Designing a minibinder for a flavodoxin-like protein

The surface this binder covers is a patch of loops and neighboring helices, where aromatic and aliphatic side chains lie among backbone groups available for hydrogen bonding, with several lysines nearby. It belongs to a flavodoxin-like domain-containing protein from an unclassified Candidatus Epulonipiscium. All structures and effects on binding here come from a prediction model's assessment of the interface, not from measurement.

Target sequence: MSKSVVYVSGTGNTELLAKTIAHELGEDVYCGKPSEEALEADTIFVGFWAQAFSCPPVIKDVLEKLKNKKVFIFATAGYGSTPEFFNPIMDSAVAHLDSSNTVIGTYICQGKVSEKKQEAIKQMDATKYENMKAELDNSLSHPDADDLDKLRKAIVL

Starting binder, 90 residues: MSEPLKKAKELVPEPIPKGYDPLIKMMKDSGIPDDDKEELKDILILLARGETPETKKKIKDLLKEFEKEKGISIEGIVKEHEAIVILMEN

Backbone model:
Amino acid sequence: MSKSVVYVSGTGNTELLAKTIAHELGEDVYCGKPSEEALEADTIFVGFWAQAFSCPPVIKDVLEKLKNKKVFIFATAGYGSTPEFFNPIMDSAVAHLDSSNTVIGTYICQGKVSEKKQEAIKQMDATKYENMKAELDNSLSHPDADDLDKLRKAIVL
Amino acid sequence: MSEPLKKAKELVPEPIPKGYDPLIKMMKDSGIPDDDKEELKDILILLARGETPETKKKIKDLLKEFEKEKGISIEGIVKEHEAIVILMEN
């Protein structure tokens, strides 16, 4: 059964997950940007950064094209750490898939918030920035080794 | 369903999946009635999903209509939502 890992990544958080998955899947697994050739595989691992409580438009387009595939969806988000925050994001992404596909799993974890985005929040509202500072600082070590270990376990099934 | 939410769904016709949303928890101490929190949450999600500046502006105008119709203040909630939208994209 052929497998491919397709993803988009801006600041490297999602790329780290994608490369971890590809390493676990073994040799000759495509790991890169979406392409028609990569989407010919029987099992597609699709990765993205969270955007608008869902996936980016390029990933929406990928998900809508898939037919009769086994699909694993993975993501990173710079905000949130709970199932209550994460699950709606993943449910929104899954909703783009045609019913002919089988979702074999999902995984999402916190990713590192860039310095540029931390500065943007500070400029927007310094008080809100100070209230969020602890969560922003906590993000700096994510995705961490525990996150990646949980990812490895999620893809075995 | 309020008229602002109906119009927002016409502008961004993507489904909003069921489930709890941290945006509801963000409104916990706001004094906003629970039914209005659910509608406000949906409009805010659709605002984030608007693909063009024109669509986002229209939904911002709908948020103003929602604020007037419900007799509530939403400025702080909209600002916190904007921060979350910026931060999640990592």

Every replacement is in the binder. Each trial modifies the current lead, initially the starting design, and is compared with it.

Trial 1. What does K79E, a charge reversal in the binder's fifth helix, do? Result: The ranking is essentially unchanged, and the current lead stays. Lys79 only grazes the target's Met124, and Glu79 grazes both Met124 and Lys128. The binder's Glu80 loses its salt bridge to Lys128 while small contacts shift elsewhere, with no apparent net effect.

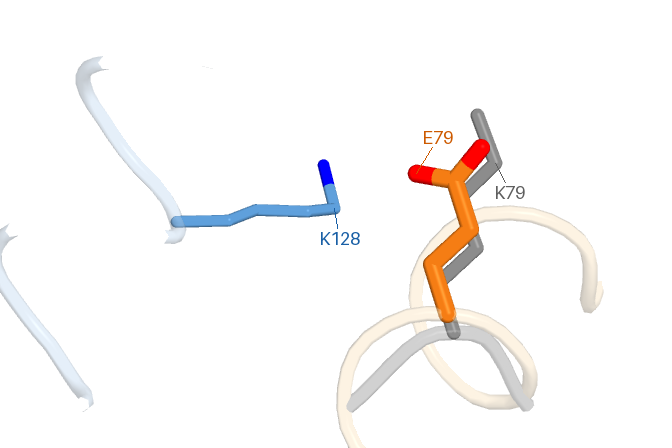
K79E beside the target's Lys128, with the old side chain gray, the new one orange and target residues blue. These views use one predicted model apiece and draw its polar contacts as dashes; the text follows the consensus of the predictions, so the two can differ.

Trial 2. How does M88Y, at the end of that helix, fare? Result: Computed binding goes down sharply. The binder's Met88 lies along the target loop from Ala50 to Phe53 and makes a backbone hydrogen bond with Gly78. With tyrosine, no reliable binding arrangement is predicted. A rigid ring probably cannot follow the space that a flexible chain occupies.

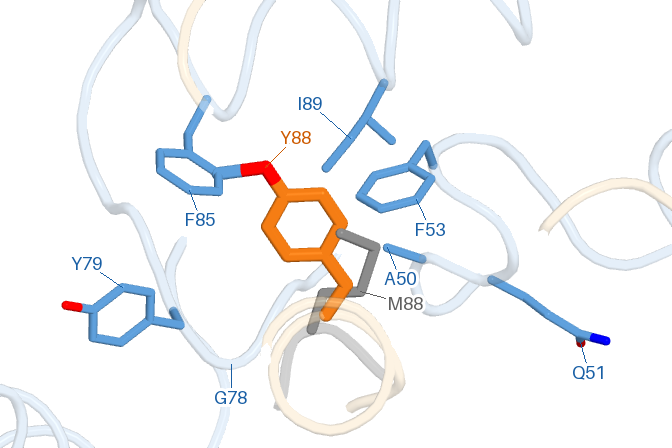
M88Y with the target's Ala50, Gln51, Phe53, Gly78 and Tyr79.

Trial 3. What happens with I84Y, one turn earlier? Result: The variant is inferior by the score. The binder's Ile84 nestles among the target's Phe53, Tyr79 and Phe85, whereas tyrosine keeps the latter two and loses Phe53. This aromatic cluster may suit a compact, branched partner better than another ring.

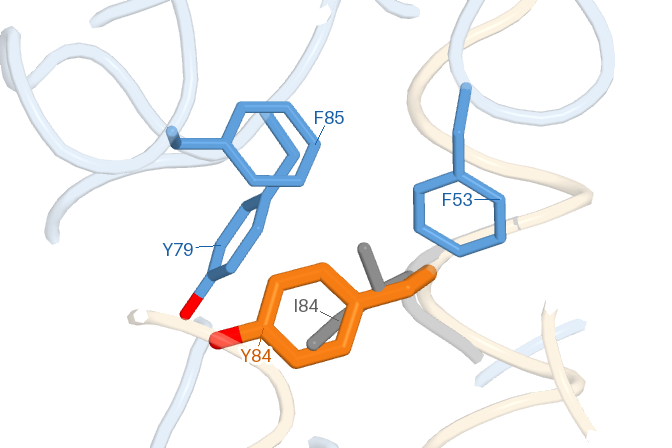
I84Y with the target's Phe53, Tyr79 and Phe85.

Trial 4. What comes of R49S+K79N+E82V+I84G? Result: This combination ranks far worse, and the model cannot place it with confidence. Arg49, in the binder's third helix, had hydrogen-bonded to the target's Ser92 and the backbone of Ala52 and Phe53, a reach serine lacks. Glycine removes the binder's Ile84 side chain, while positions 79 and 82 had little contact to lose. Changes at 49 and 84 are plausible causes, though neither is isolated.

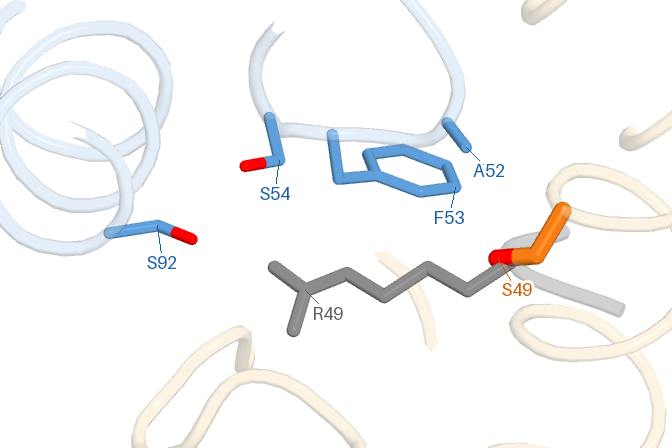
R49S with the target's Ala52, Phe53, Ser54 and Ser92.

Trial 5. How does E82R, in the fifth helix, compare? Result: Computed binding holds about level, so the replacement is not kept. Arginine rests against the target's Met124, which glutamate only brushed. The binder's Tyr20 also gains hydrogen bonds to the target's Ser92 and the backbone of Phe53 and Pro88. Added contacts evidently need not raise the ranking.

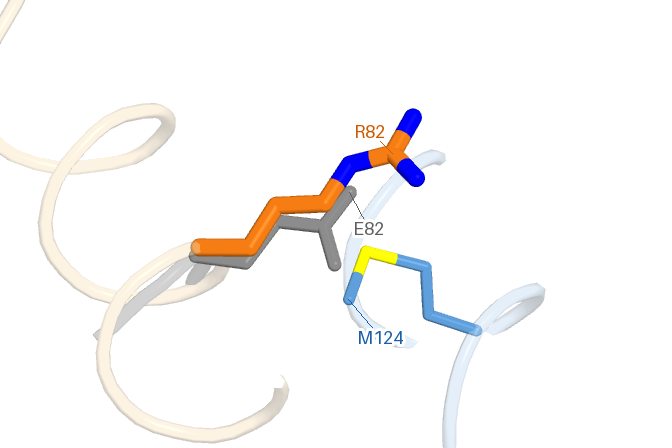
E82R beside the target's Met124.

Trial 6. What is the effect of M88F? Result: It is computed to be strongly unfavorable. The binder's Met88 fitted along the target's Ala50 to Phe53, but phenylalanine yields no dependable complex. Since it lacks tyrosine's hydroxyl and fares similarly, the ring itself is the likely problem.

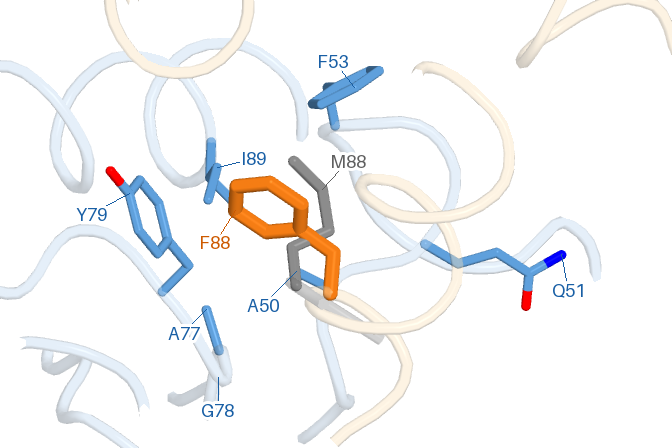
M88F with the target's Ala50, Gln51, Phe53, Gly78 and Tyr79.

Trial 7. Where does P22V+A83W+E89M+N90Q leave the design? Result: It is far inferior by the score, with its position on the target uncertain. In the current lead, Pro22 touches the target's Glu84 and Phe85, and Ala83 touches Met132. The binder's tail, Glu89 and Asn90, hydrogen-bonds to the target's Lys117, Asn13, Thr76 and Ser114. Tryptophan's bulk or a disturbed tail could be responsible.

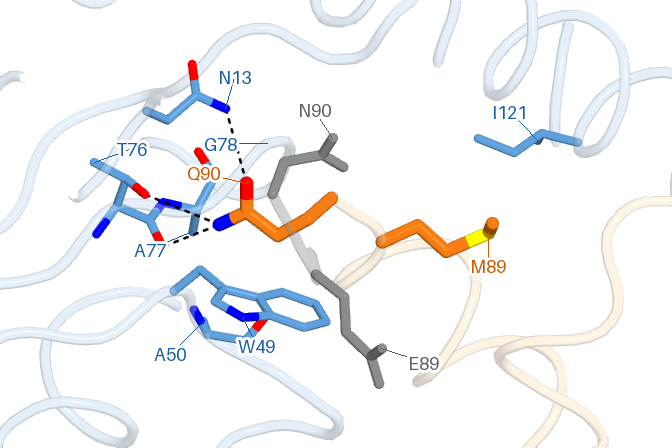
N90Q and E89M with the target's Asn13, Trp49, Thr76 and Gly78.

Trial 8. What does Y20F+L23Y+I86L+E89L bring? Result: Computed binding falls steeply. The binder's loop residue 20, previously hardly engaged, now meets the target's Phe53 and Phe85, and Tyr23 retains Phe53. However, the binder's Leu86 loses Lys117, Leu89 loses Trp49 and the backbone bond to Lys117, and Met88 loses its bond to Gly78. This suggests a loosened binder end, without singling out any replacement.

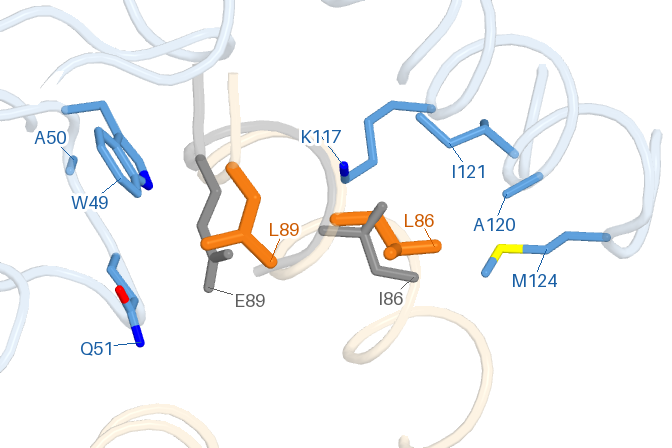
E89L and I86L with the target's Trp49, Gln51, Lys117 and Ile121.

Trial 9. How does P17N+R49V+L87F+N90H perform? Result: It ranks worse. The binder's Asn17 trades proline's contacts with the target's Asp91 and Ser92 for a hydrogen bond to the Pro88 backbone. Its Phe87 gains Val113 but loses Tyr79, and His90 touches more of the target while retaining the tail's bonds at that position. Valine cannot make the binder's Arg49 hydrogen bonds, a loss that may outweigh the gains.

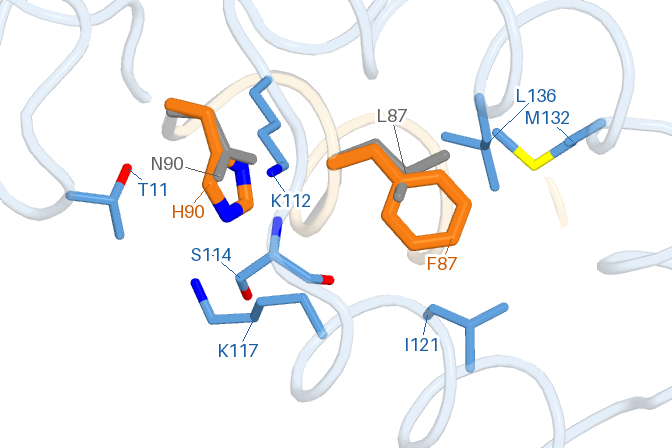
N90H and L87F with the target's Lys112, Ser114, Ile121 and Met132.

Trial 10. What follows from E38K+K79E+I86F+M88Q? Result: Computed binding goes up, and this becomes the current lead. The binder's Gln88 keeps methionine's backbone bond to the target's Gly78 and adds hydrogen bonds to the Ala52 and Phe53 backbone, which suggests that a slim chain with a polar tip suits this loop. The binder's Phe86 leans on Lys117 and Ala120, adding a backbone bond to Lys117. Its Glu79 takes over the Lys128 salt bridge from Glu80, and position 38 still makes no steady contact. K79E alone was neutral, but credit cannot otherwise be divided.

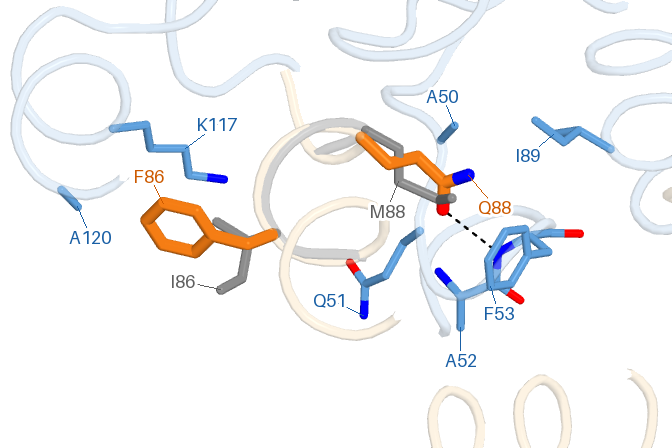
M88Q and I86F with the target's Ala52, Phe53, Lys117 and Ala120.

Trial 11. What does A48L do in the third helix? Result: The variant ranks far worse. Leucine touches the target's Ala52 and Phe53, as alanine did, but its neighbors shift: the binder's Arg49 no longer rests on Ala52, and Tyr20 loses a hydrogen bond to the Phe53 backbone. The larger side chain probably crowds a close fit.

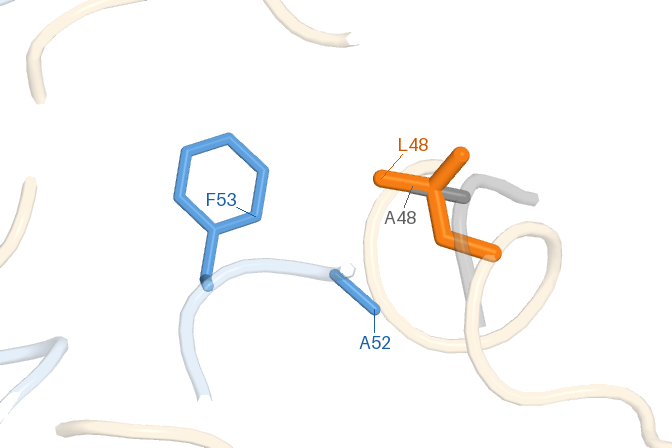
A48L with the target's Ala52 and Phe53.

Trial 12. How does Y20K+R49E+E80A+L87P turn out? Result: The set is computed to be highly unfavorable, and no trustworthy placement emerges. It removes the binder's Tyr20 ring from the target's Phe53 and Pro88, Arg49's hydrogen-bonding group, and Glu80's contact with Met132. Proline may also distort the helix where the binder's Leu87 met the target's Tyr79, Ile121 and Met132. Any of these could contribute.

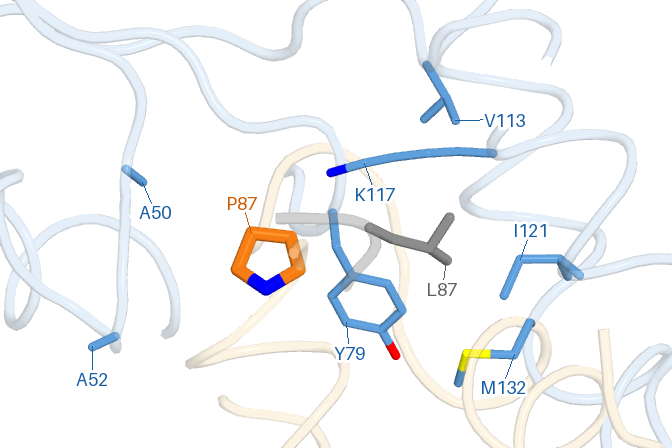
L87P laid onto the earlier design's pose, with the target's Tyr79, Ile121 and Met132.

Trial 13. What about A48S+F86Y+Q88L+N90H? Result: Computed binding drops substantially. The binder's Ser48 loses the target's Phe53, and Leu88 gives up glutamine's hydrogen bonds to Ala52, Phe53 and Gly78. Its Tyr86 adds contact with Ile121, while His90 shifts toward the target's Thr76 to Gly78 and loses its Ser114 bond. A weaker hold on the Phe53 loop is one possible explanation.

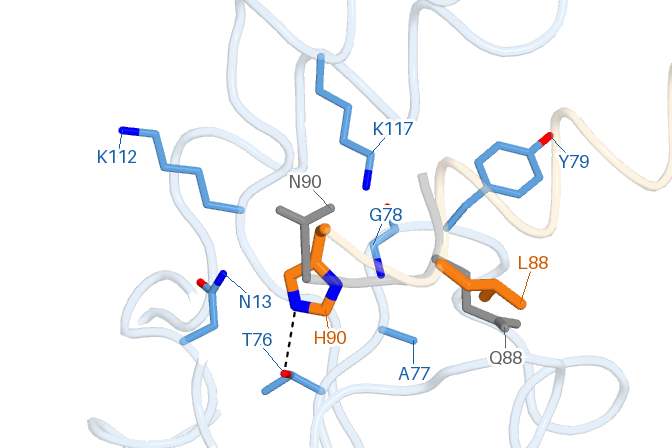
N90H and Q88L with the target's Asn13, Thr76, Gly78 and Lys112.

Trial 14. What changes with D21H+R49W+E79D+I84W? Result: By the score, it is greatly inferior. The binder's Trp49 keeps a hydrogen bond to the target's Ala52 but loses those to Phe53 and Ser92, and the shorter Asp79 loses the Lys128 salt bridge. Its Trp84 retains isoleucine's partners, and His21 gains Phe53 as Tyr20 leaves it. The added bulk may be rearranging this region.

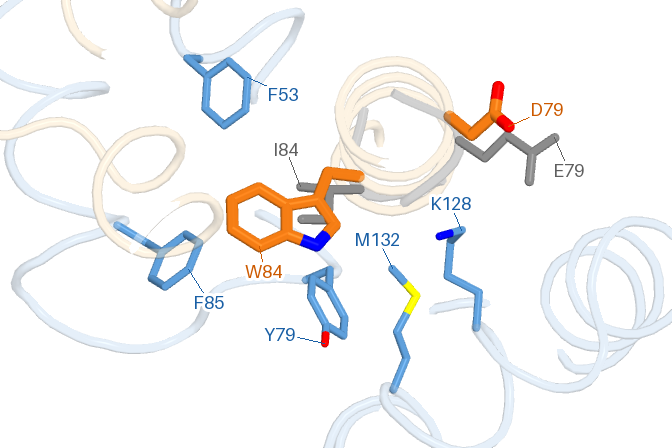
I84W and E79D with the target's Phe53, Tyr79, Phe85 and Lys128.

Trial 15. What does Y20F do on its own? Result: It is superior by the score and becomes the current lead. The binder's Tyr20 touched the target's Phe53 and Pro88 and hydrogen-bonded to the Phe53 backbone. Phenylalanine gives up that bond but adds contact with the target's Phe85 and Ile89, plus a backbone bond with Glu84. Without the hydroxyl, the ring apparently settles better into this hydrophobic patch. Its presence in trial 8 shows how a combination can hide a potentially useful replacement.

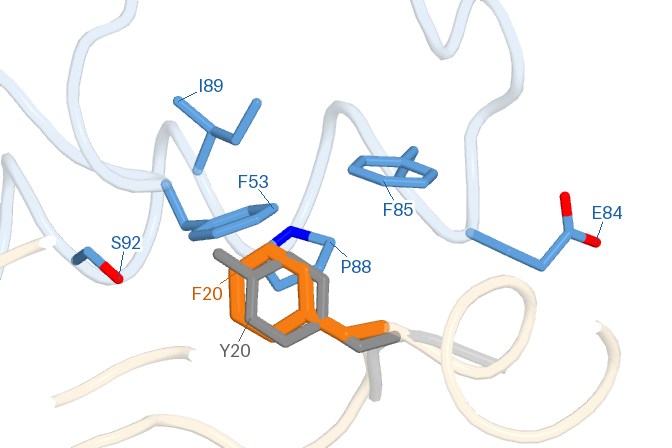
Y20F with the target's Phe53, Glu84, Phe85, Pro88 and Ile89.

The best design carries Y20F+E38K+K79E+I86F+M88Q. It ranks far better than the start, and its interface is predicted with confidence.

Final sequence: MSEPLKKAKELVPEPIPKGFDPLIKMMKDSGIPDDDKKELKDILILLARGETPETKKKIKDLLKEFEKEKGISIEGIVEEHEAIVFLQEN

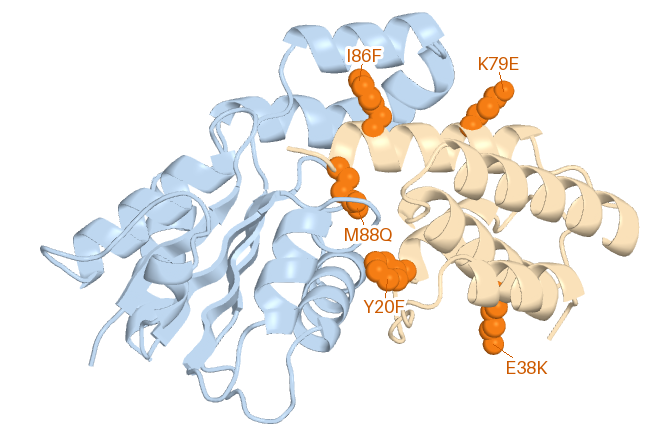
The final complex, with the target pale blue, the binder pale orange and side chains that differ from the start as orange spheres.

What does this target want? The predictions favor surrounding its Phe53 and nearby hydrophobic residues with well-fitted side chains: on the binder, phenylalanine at 20, a small alanine at 48 and a compact isoleucine at 84. They also favor long hydrogen-bond donors that reach the target's Ala52 and Phe53 backbone, here Arg49 and Gln88. The binder's Phe86 and Leu87 cover the area around the target's Ile121, and its tail bonds to Lys117, Asn13 and Thr76. Support for positions 49, 86, 87 and the tail, and for glutamine at 88, comes only from modelled contacts and combined replacements.

Charge at binder positions 79 and 82 seems to matter little, and Glu79 ends up near the target's like-charged Asp125. The clearest things to avoid, by these predictions, are aromatic rings at binder position 88, tyrosine at 84 and a side chain as bulky as leucine at 48.